Substitutions in a minibinder against a PIN domain-containing protein

The target was a PIN domain-containing protein from Streptomycetaceae.

Target sequence: MGSSTTSFDGAVVVDSGGLYHIVNCHTREAARLNKMALSGDLRLLAPMVVFSDCSAMRMCWDAECIKEEEGATAFNTLRDFHARRGVEVIQPSTEFALAAGELYERCIARHVLGSEVLSCCHAALLAEREGLPLVSVNEARYCYVPISSADSMQVHFV

Starting minibinder sequence: MKSLTLKEIAKKEVEKLKKKFKVLEEGLKAVEEGKLSEEVKEKLESEYEKTSEQYDFNLAKAN

Computed backbone of the complex, before any changes:
Amino acid sequence: MGSSTTSFDGAVVVDSGGLYHIVNCHTREAARLNKMALSGDLRLLAPMVVFSDCSAMRMCWDAECIKEEEGATAFNTLRDFHARRGVEVIQPSTEFALAAGELYERCIARHVLGSEVLSCCHAALLAEREGLPLVSVNEARYCYVPISSADSMQVHFV
Amino acid sequence: MKSLTLKEIAKKEVEKLKKKFKVLEEGLKAVEEGKLSEEVKEKLESEYEKTSEQYDFNLAKAN
């Protein structure tokens, strides 16, 4: 069972849903990546807008704030996860941001709408330029992002 | 649970859009039969056009 998962050597790019699942260990695969990131076996790279989107999700869902009174399993919050070097936040250059905006406009032209579409474009562009896999929860959206590496870029689902 | 390339995701999207075409065609038939309003017809036609653009785009990516 443990031998059936795809091995990630080095680094992956995360989108906001993927990062949210990893930080909160929402699935077995997310928990595996969480452990790898904190142990230093895997670098999680998050574009800054992805980190921001995930922070907003964390604020909304962080009603399960860790309580001290029981032996309840502590969940890593995004803040703690970042402080423990579980995720690296990547700031865009102006050129990168403009390129991601262009990808966004082309997605809108294909009627792909939603609040996360721009951050998905940032994630896909970073993954393409670095030659890295992308980690996400929602798989369908990325077929609309018009990057040149469609045959080679992989999306891993958590 | 597994990884897919964007090409593989596009192939899945093409199949999803084929199913969406069938639903839209059934709706337009119901409009022709007088079972749905002209307001619904306009929405169905708009959605059909969007679906067609998405289909062509993904079919090209899926090759």

All structures and binding changes described here were computational predictions, not experimental observations.

1. The starting design served as the first template, the running best on which substitutions were made. Q54N shortened Gln54 in the binder's second helix, which hydrogen-bonded to the backbone of target Arg110 and rested against Tyr144. Predicted affinity went down. No reliable complex was modelled, but the shorter amide may have fallen short of that backbone.

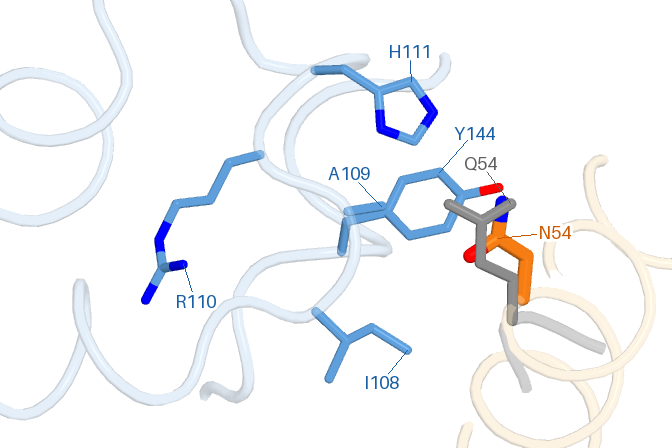
Q54N near target Arg110, His111 and Tyr144, with the old side chain in gray, the new one in orange and target residues in blue. Dashes in these pictures mark polar contacts in a single prediction; a bond that most other predictions lack is treated as absent in the text.

2. E13Y replaced Glu13 in the binder's first helix, which lay against target Cys143 and Tyr144 and hydrogen-bonded to the latter. The variant was predicted to bind less tightly than the template. Its placement was uncertain; the bulky ring possibly could not reproduce the carboxylate's fit beside target Tyr144.

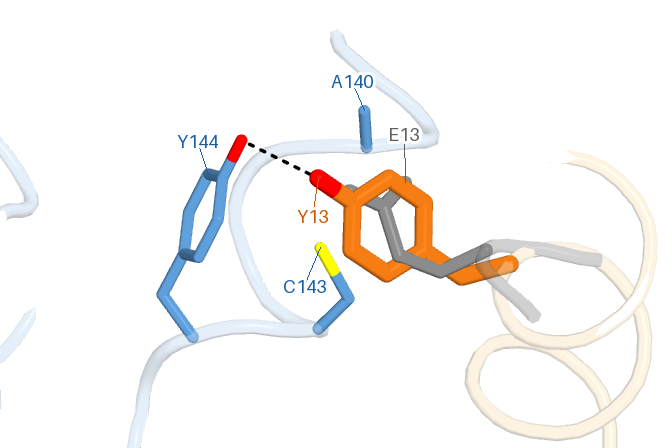
E13Y with target Ala140, Cys143 and Tyr144.

3. E13D and N58D altered binder Glu13 and Asn58, which hydrogen-bonded to target Tyr144 from the first and second helices, respectively. Benchmarked against the template, the variant ranked far lower for predicted binding. It had no dependable bound structure. Shortening one partner of the tyrosine and charging the other may have disrupted these bonds, although the two effects were not separated.

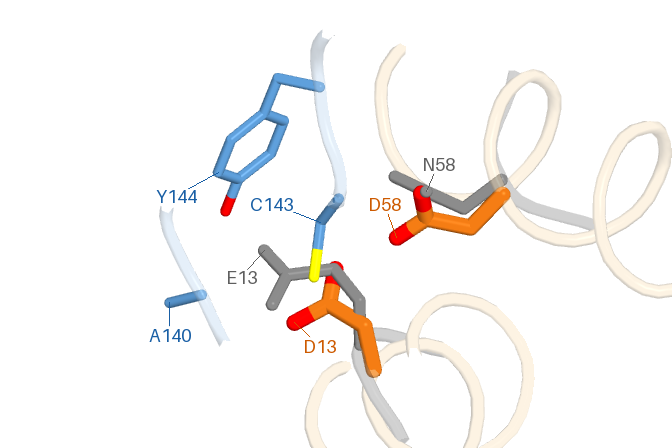
E13D and N58D with target Ala140, Cys143 and Tyr144.

4. This round combined L4I and F57A. Leu4, on the binder's strand, paired with the backbone of target Val155 and touched Phe157, while Phe57, in the binder's second helix, lay against target Arg110 and Tyr144. Predicted binding was impaired, and the binding mode was unresolved. Removal of the aromatic surface, altered branching on the strand, or both could have been responsible.

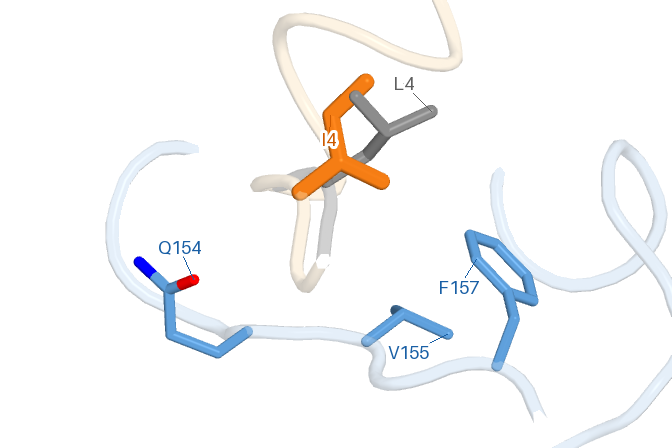
L4I with target Gln154, Val155 and Phe157.

5. L6K was paired with N58E. Leu6, in the binder's first helix, sat among target Tyr142, Ile147, Ala150 and Met153, and binder Asn58 hydrogen-bonded to target Tyr144. The model indicated severely impaired binding and gave no trustworthy complex. Burying lysine in a nonpolar pocket would probably be costly, though the acid at position 58 may also have contributed.

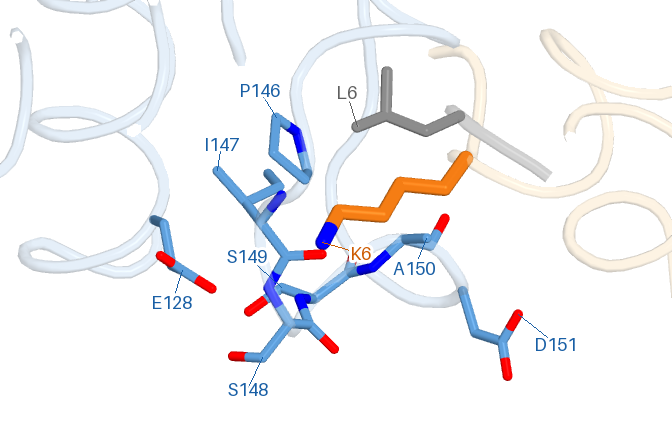
L6K laid onto the template's pose, near target Pro146, Ile147, Ala150 and Asp151.

6. L17V changed a first-helix binder residue that only grazed target Tyr144, and Q54F replaced the amide bonded to the backbone of target Arg110. Predicted affinity fell. The new contacts could not be assigned. Phenylalanine's inability to form that hydrogen bond offered one explanation, but L17V was not tested alone.

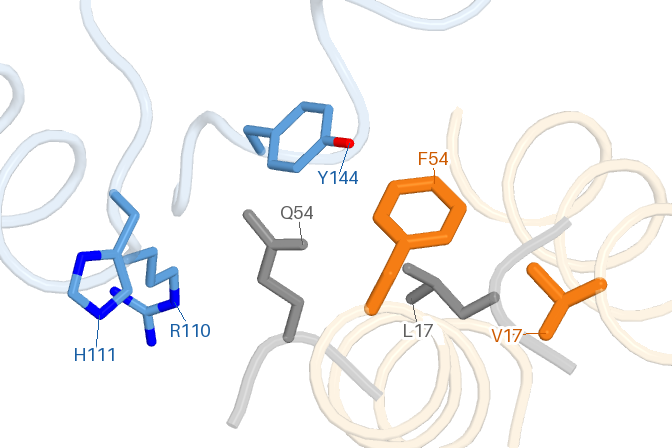
Q54F and L17V with target Arg110, His111 and Tyr144.

7. I9V trimmed Ile9 in the binder's first helix, which contacted target Glu139, Ala140, Cys143 and Val155. The complex was predicted to be weaker than that of the template. Its geometry remained uncertain, but valine, one carbon smaller, presumably covered this largely nonpolar patch less fully.

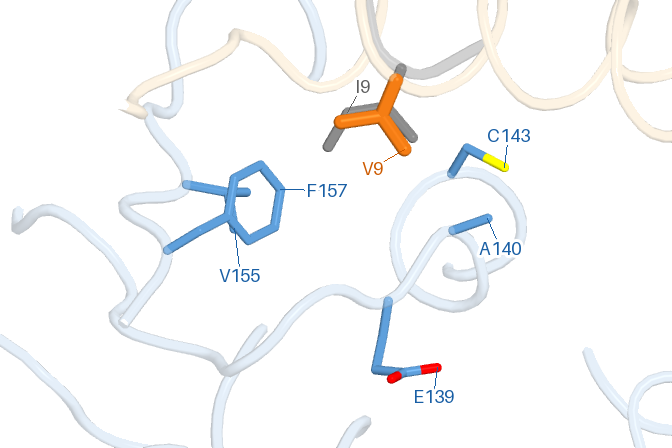
I9V with target Glu139, Ala140, Cys143, Val155 and Phe157.

8. L4V shortened binder Leu4, which paired with target Val155 through its backbone and leaned on Phe157. Against the template, the variant ranked lower for computed binding and could not be positioned reliably. Like isoleucine in round 4, valine branches next to the backbone, so this site may have preferred the shape and reach of leucine.

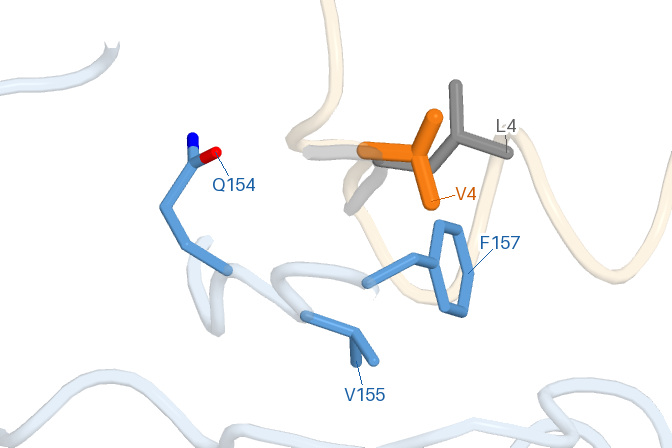
L4V with target Gln154, Val155 and Phe157.

9. S3K replaced Ser3 on the binder's strand, a hydrogen-bond partner of target His156. Modelled binding was impaired. No convincing bound arrangement emerged; a long, charged side chain was perhaps a poor substitute for a compact hydroxyl beside the histidine. The starting design remained the template.

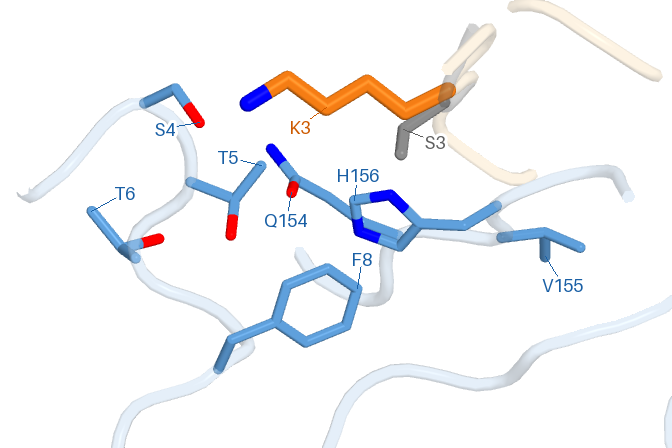
S3K with target Thr6, Phe8, Gln154 and His156.

10. I9L and E53D were introduced together. Binder Ile9 touched target Glu139, Ala140, Cys143 and Val155, and Glu53, in the binder's second helix, hydrogen-bonded to target His111. The model predicted improved binding. Leu9 kept target Glu139 and Val155 but exchanged Ala140 and Cys143 for Phe157, while Asp53 rested against target His111 and formed a salt bridge with Arg110. Either the shifted nonpolar packing or the charge pair could have explained the gain. Both substitutions entered the template.

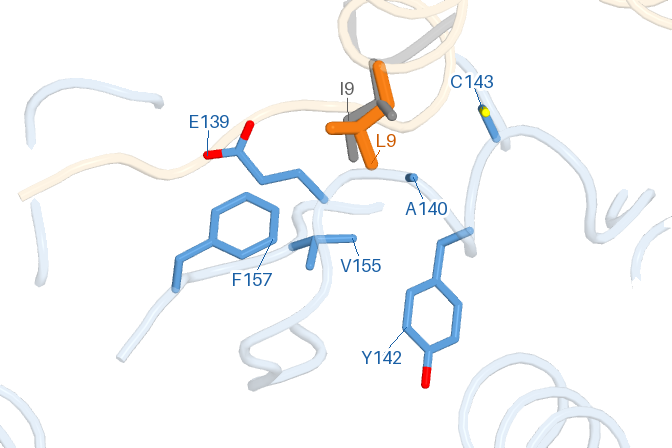
I9L with target Glu139, Ala140, Cys143, Val155 and Phe157.

11. Q54L and F57I placed aliphatic side chains at binder Gln54 and Phe57, both of which engaged target Arg110 and Tyr144. Predicted affinity dropped sharply, and no well-defined complex was obtained. Losing the hydrogen-bonding amide together with the flat ring probably loosened the second helix from the target.

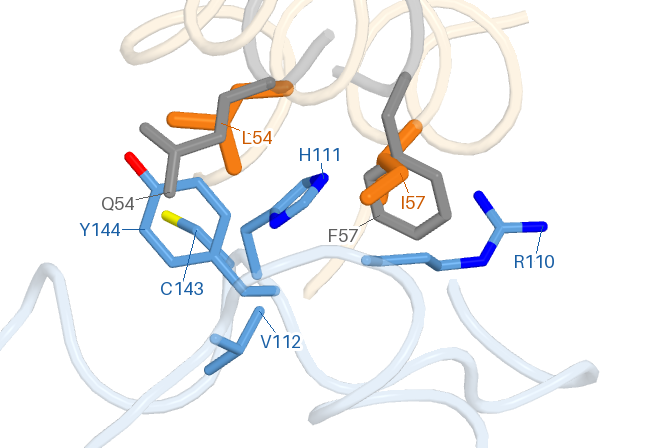
Q54L and F57I with target Arg110, His111, Cys143 and Tyr144.

12. K2F altered Lys2 on the binder's strand, whose backbone paired with target Phe157, and F57V removed the ring lying against target Arg110 and Tyr144. The variant was predicted to bind far less tightly than the template, with no settled orientation. Together with rounds 4 and 11, this suggested a need for an aromatic residue at binder position 57, although each variant carried a second substitution.

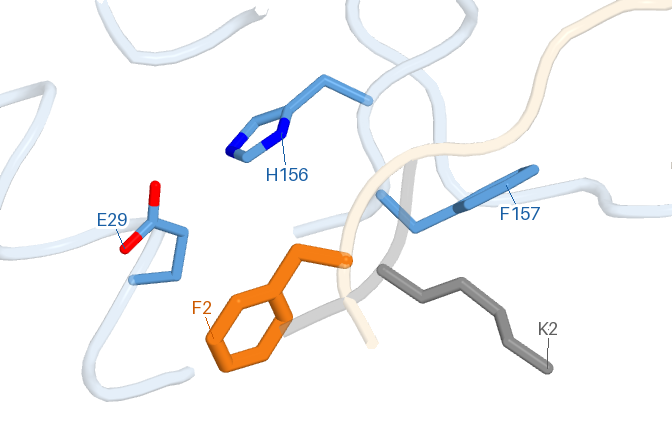
K2F with target Glu29, His156 and Phe157.

13. K2T and Q54E changed binder Lys2 and Gln54, which bonded to the backbones of target Phe157 and Arg110, respectively. Compared with the template, the variant ranked lower for predicted binding. Thr2 kept the strand pairing, whereas Glu54 touched target Ala109 and Tyr144 but lacked the hydrogen bond. Binder Asp53 lost its salt bridge, and binder Lys50 parted from target His111. Binder Phe57 left target Arg110 for Ile108 and Pro146, and binder Leu6 gained target Val155. The amide, which unlike a carboxylate can donate a hydrogen bond, may have held the second helix in position.

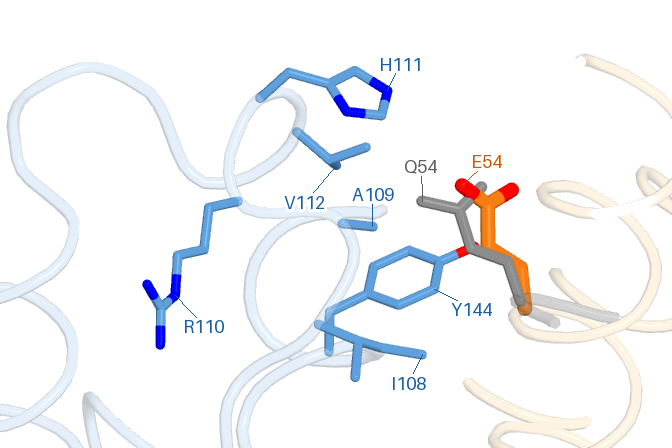
Q54E with target Ala109, Arg110, His111 and Tyr144.

14. E13P replaced binder Glu13, which contacted target Cys143 and hydrogen-bonded to Tyr144. Predicted binding was greatly impaired, and the interface could not be modelled with confidence. Proline lacks both the carboxylate and a backbone amide hydrogen, so it likely removed the bond and distorted the first helix.

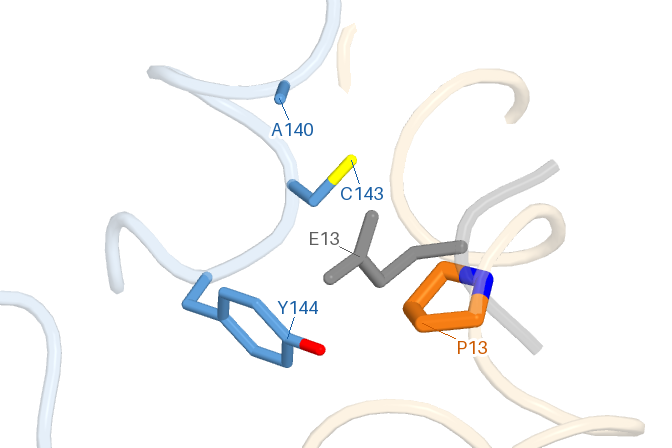
E13P with target Ala140, Cys143 and Tyr144.

15. L6I moved the branch point of binder Leu6, in the pocket formed by target Tyr142, Ile147, Ala150 and Met153. The model indicated improved binding, and the variant became the template. Ile6 retained these neighbors and the backbone hydrogen bonds to target Ala150 and Met153. Elsewhere, binder Leu9 and Lys61 no longer packed against target Glu139 and Cys143, respectively. The contacts did not explain the gain, though isoleucine may have fitted the pocket more closely.

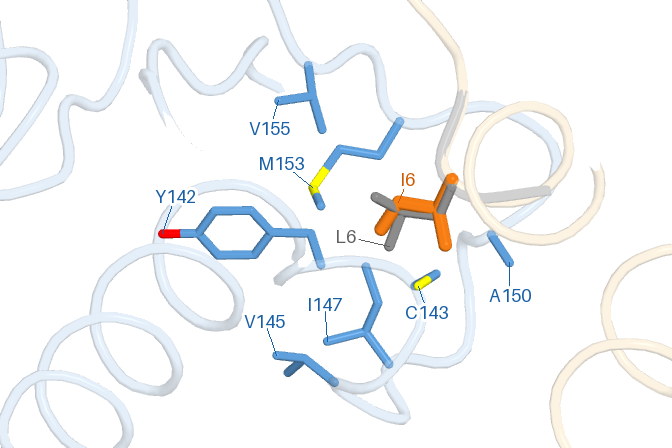
L6I with target Tyr142, Ile147, Ala150 and Met153.

16. E13Q neutralized binder Glu13, beside target Cys143 and Tyr144, and F57Y added a hydroxyl to the ring against target Arg110 and Tyr144. Predicted affinity stayed about the same, and neither substitution was carried forward. Both residues kept their contacts, including the hydrogen bond from Gln13 to target Tyr144. Length and hydrogen bonding thus seemed to matter more than charge at position 13, and either ring appeared to serve at position 57.

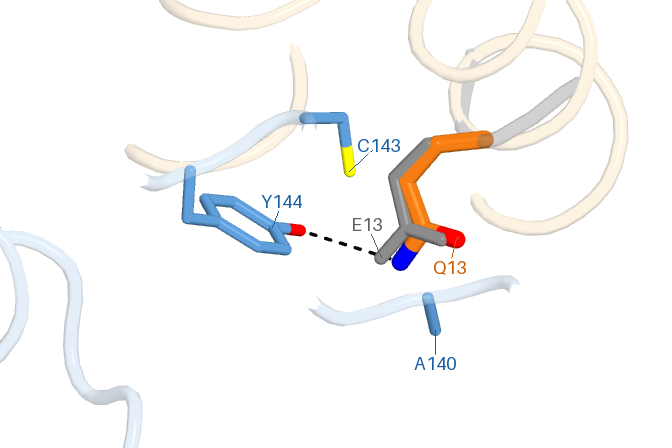
E13Q with target Ala140, Cys143 and Tyr144.

17. M1T changed the binder's terminal Met1, which touched target Thr6, Glu29 and His156, and N58Y enlarged binder Asn58, a hydrogen-bond partner of target Tyr144. The complex was predicted to be much weaker than that of the template, and its structure was unreliable. Every variant lacking Asn58 fared much worse, suggesting that a small neutral amide suited this site, but none isolated the change.

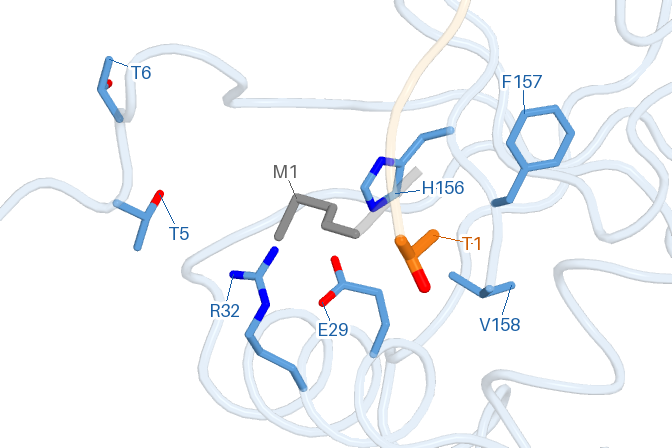
M1T with target Thr6, Glu29, Arg32 and His156.

18. S3T was combined with K61R. Binder Ser3 touched and hydrogen-bonded to target His156. Lys61, in the binder's second helix, bonded to the backbones of target Cys143 and Val145 and contacted Ala150. Benchmarked against the template, the variant ranked higher for predicted binding, and both substitutions were kept. Thr3 preserved the hydrogen bond and also touched target Gln154. Arg61 left target Ala150 but extended its backbone bonding to Tyr142 and Ile147, while binder Leu4 lost contact with target Phe157. The guanidinium group, able to donate to several carbonyls at once, and the added methyl group could each have contributed.

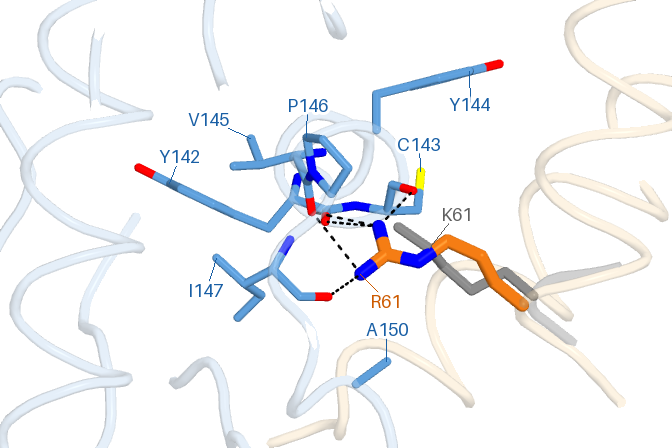
K61R with target Tyr142, Cys143, Val145, Ile147 and Ala150.

The best design carried S3T, L6I, I9L, E53D and K61R. It ranked far above the starting design for predicted binding, and its interface was modelled with confidence.

Final sequence: MKTLTIKELAKKEVEKLKKKFKVLEEGLKAVEEGKLSEEVKEKLESEYEKTSDQYDFNLARAN

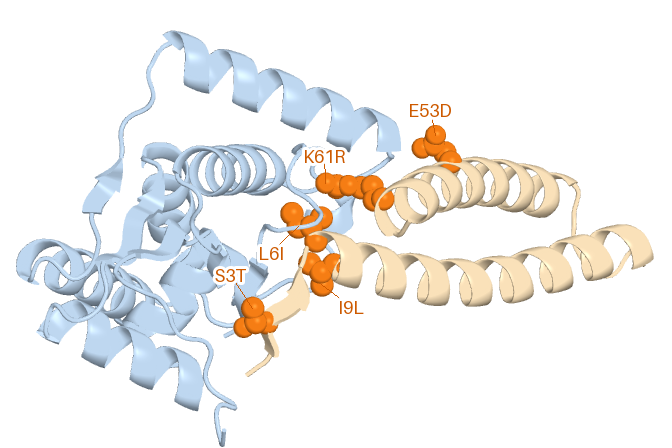
The final complex, with the target in pale blue, the binder in pale orange and side chains that differ from the start as orange spheres.

The predictions favored a binder strand paired with the backbone of target Val155 and Phe157, carrying a small hydroxyl residue at position 3 beside target His156 and leucine at position 4. In the first helix, they favored isoleucine at position 6 for the target pocket of Tyr142, Ile147, Ala150 and Met153, and a nonpolar residue larger than valine at position 9. Target Tyr144 was best surrounded by binder glutamate or glutamine at 13, glutamine at 54, an aromatic ring at 57 and asparagine at 58. The best design also offered Asp53 to target Arg110 and Arg61 to the target backbone between Tyr142 and Ile147, although each was tested only with a partner substitution. The predictions argued against shrinking positions 4 or 9, placing lysine at 3, placing tyrosine or proline at 13, or replacing Gln54. On the evidence of paired substitutions only, they also disfavored lysine at 6, aspartate at 13, loss of the ring at 57 and replacement of Asn58.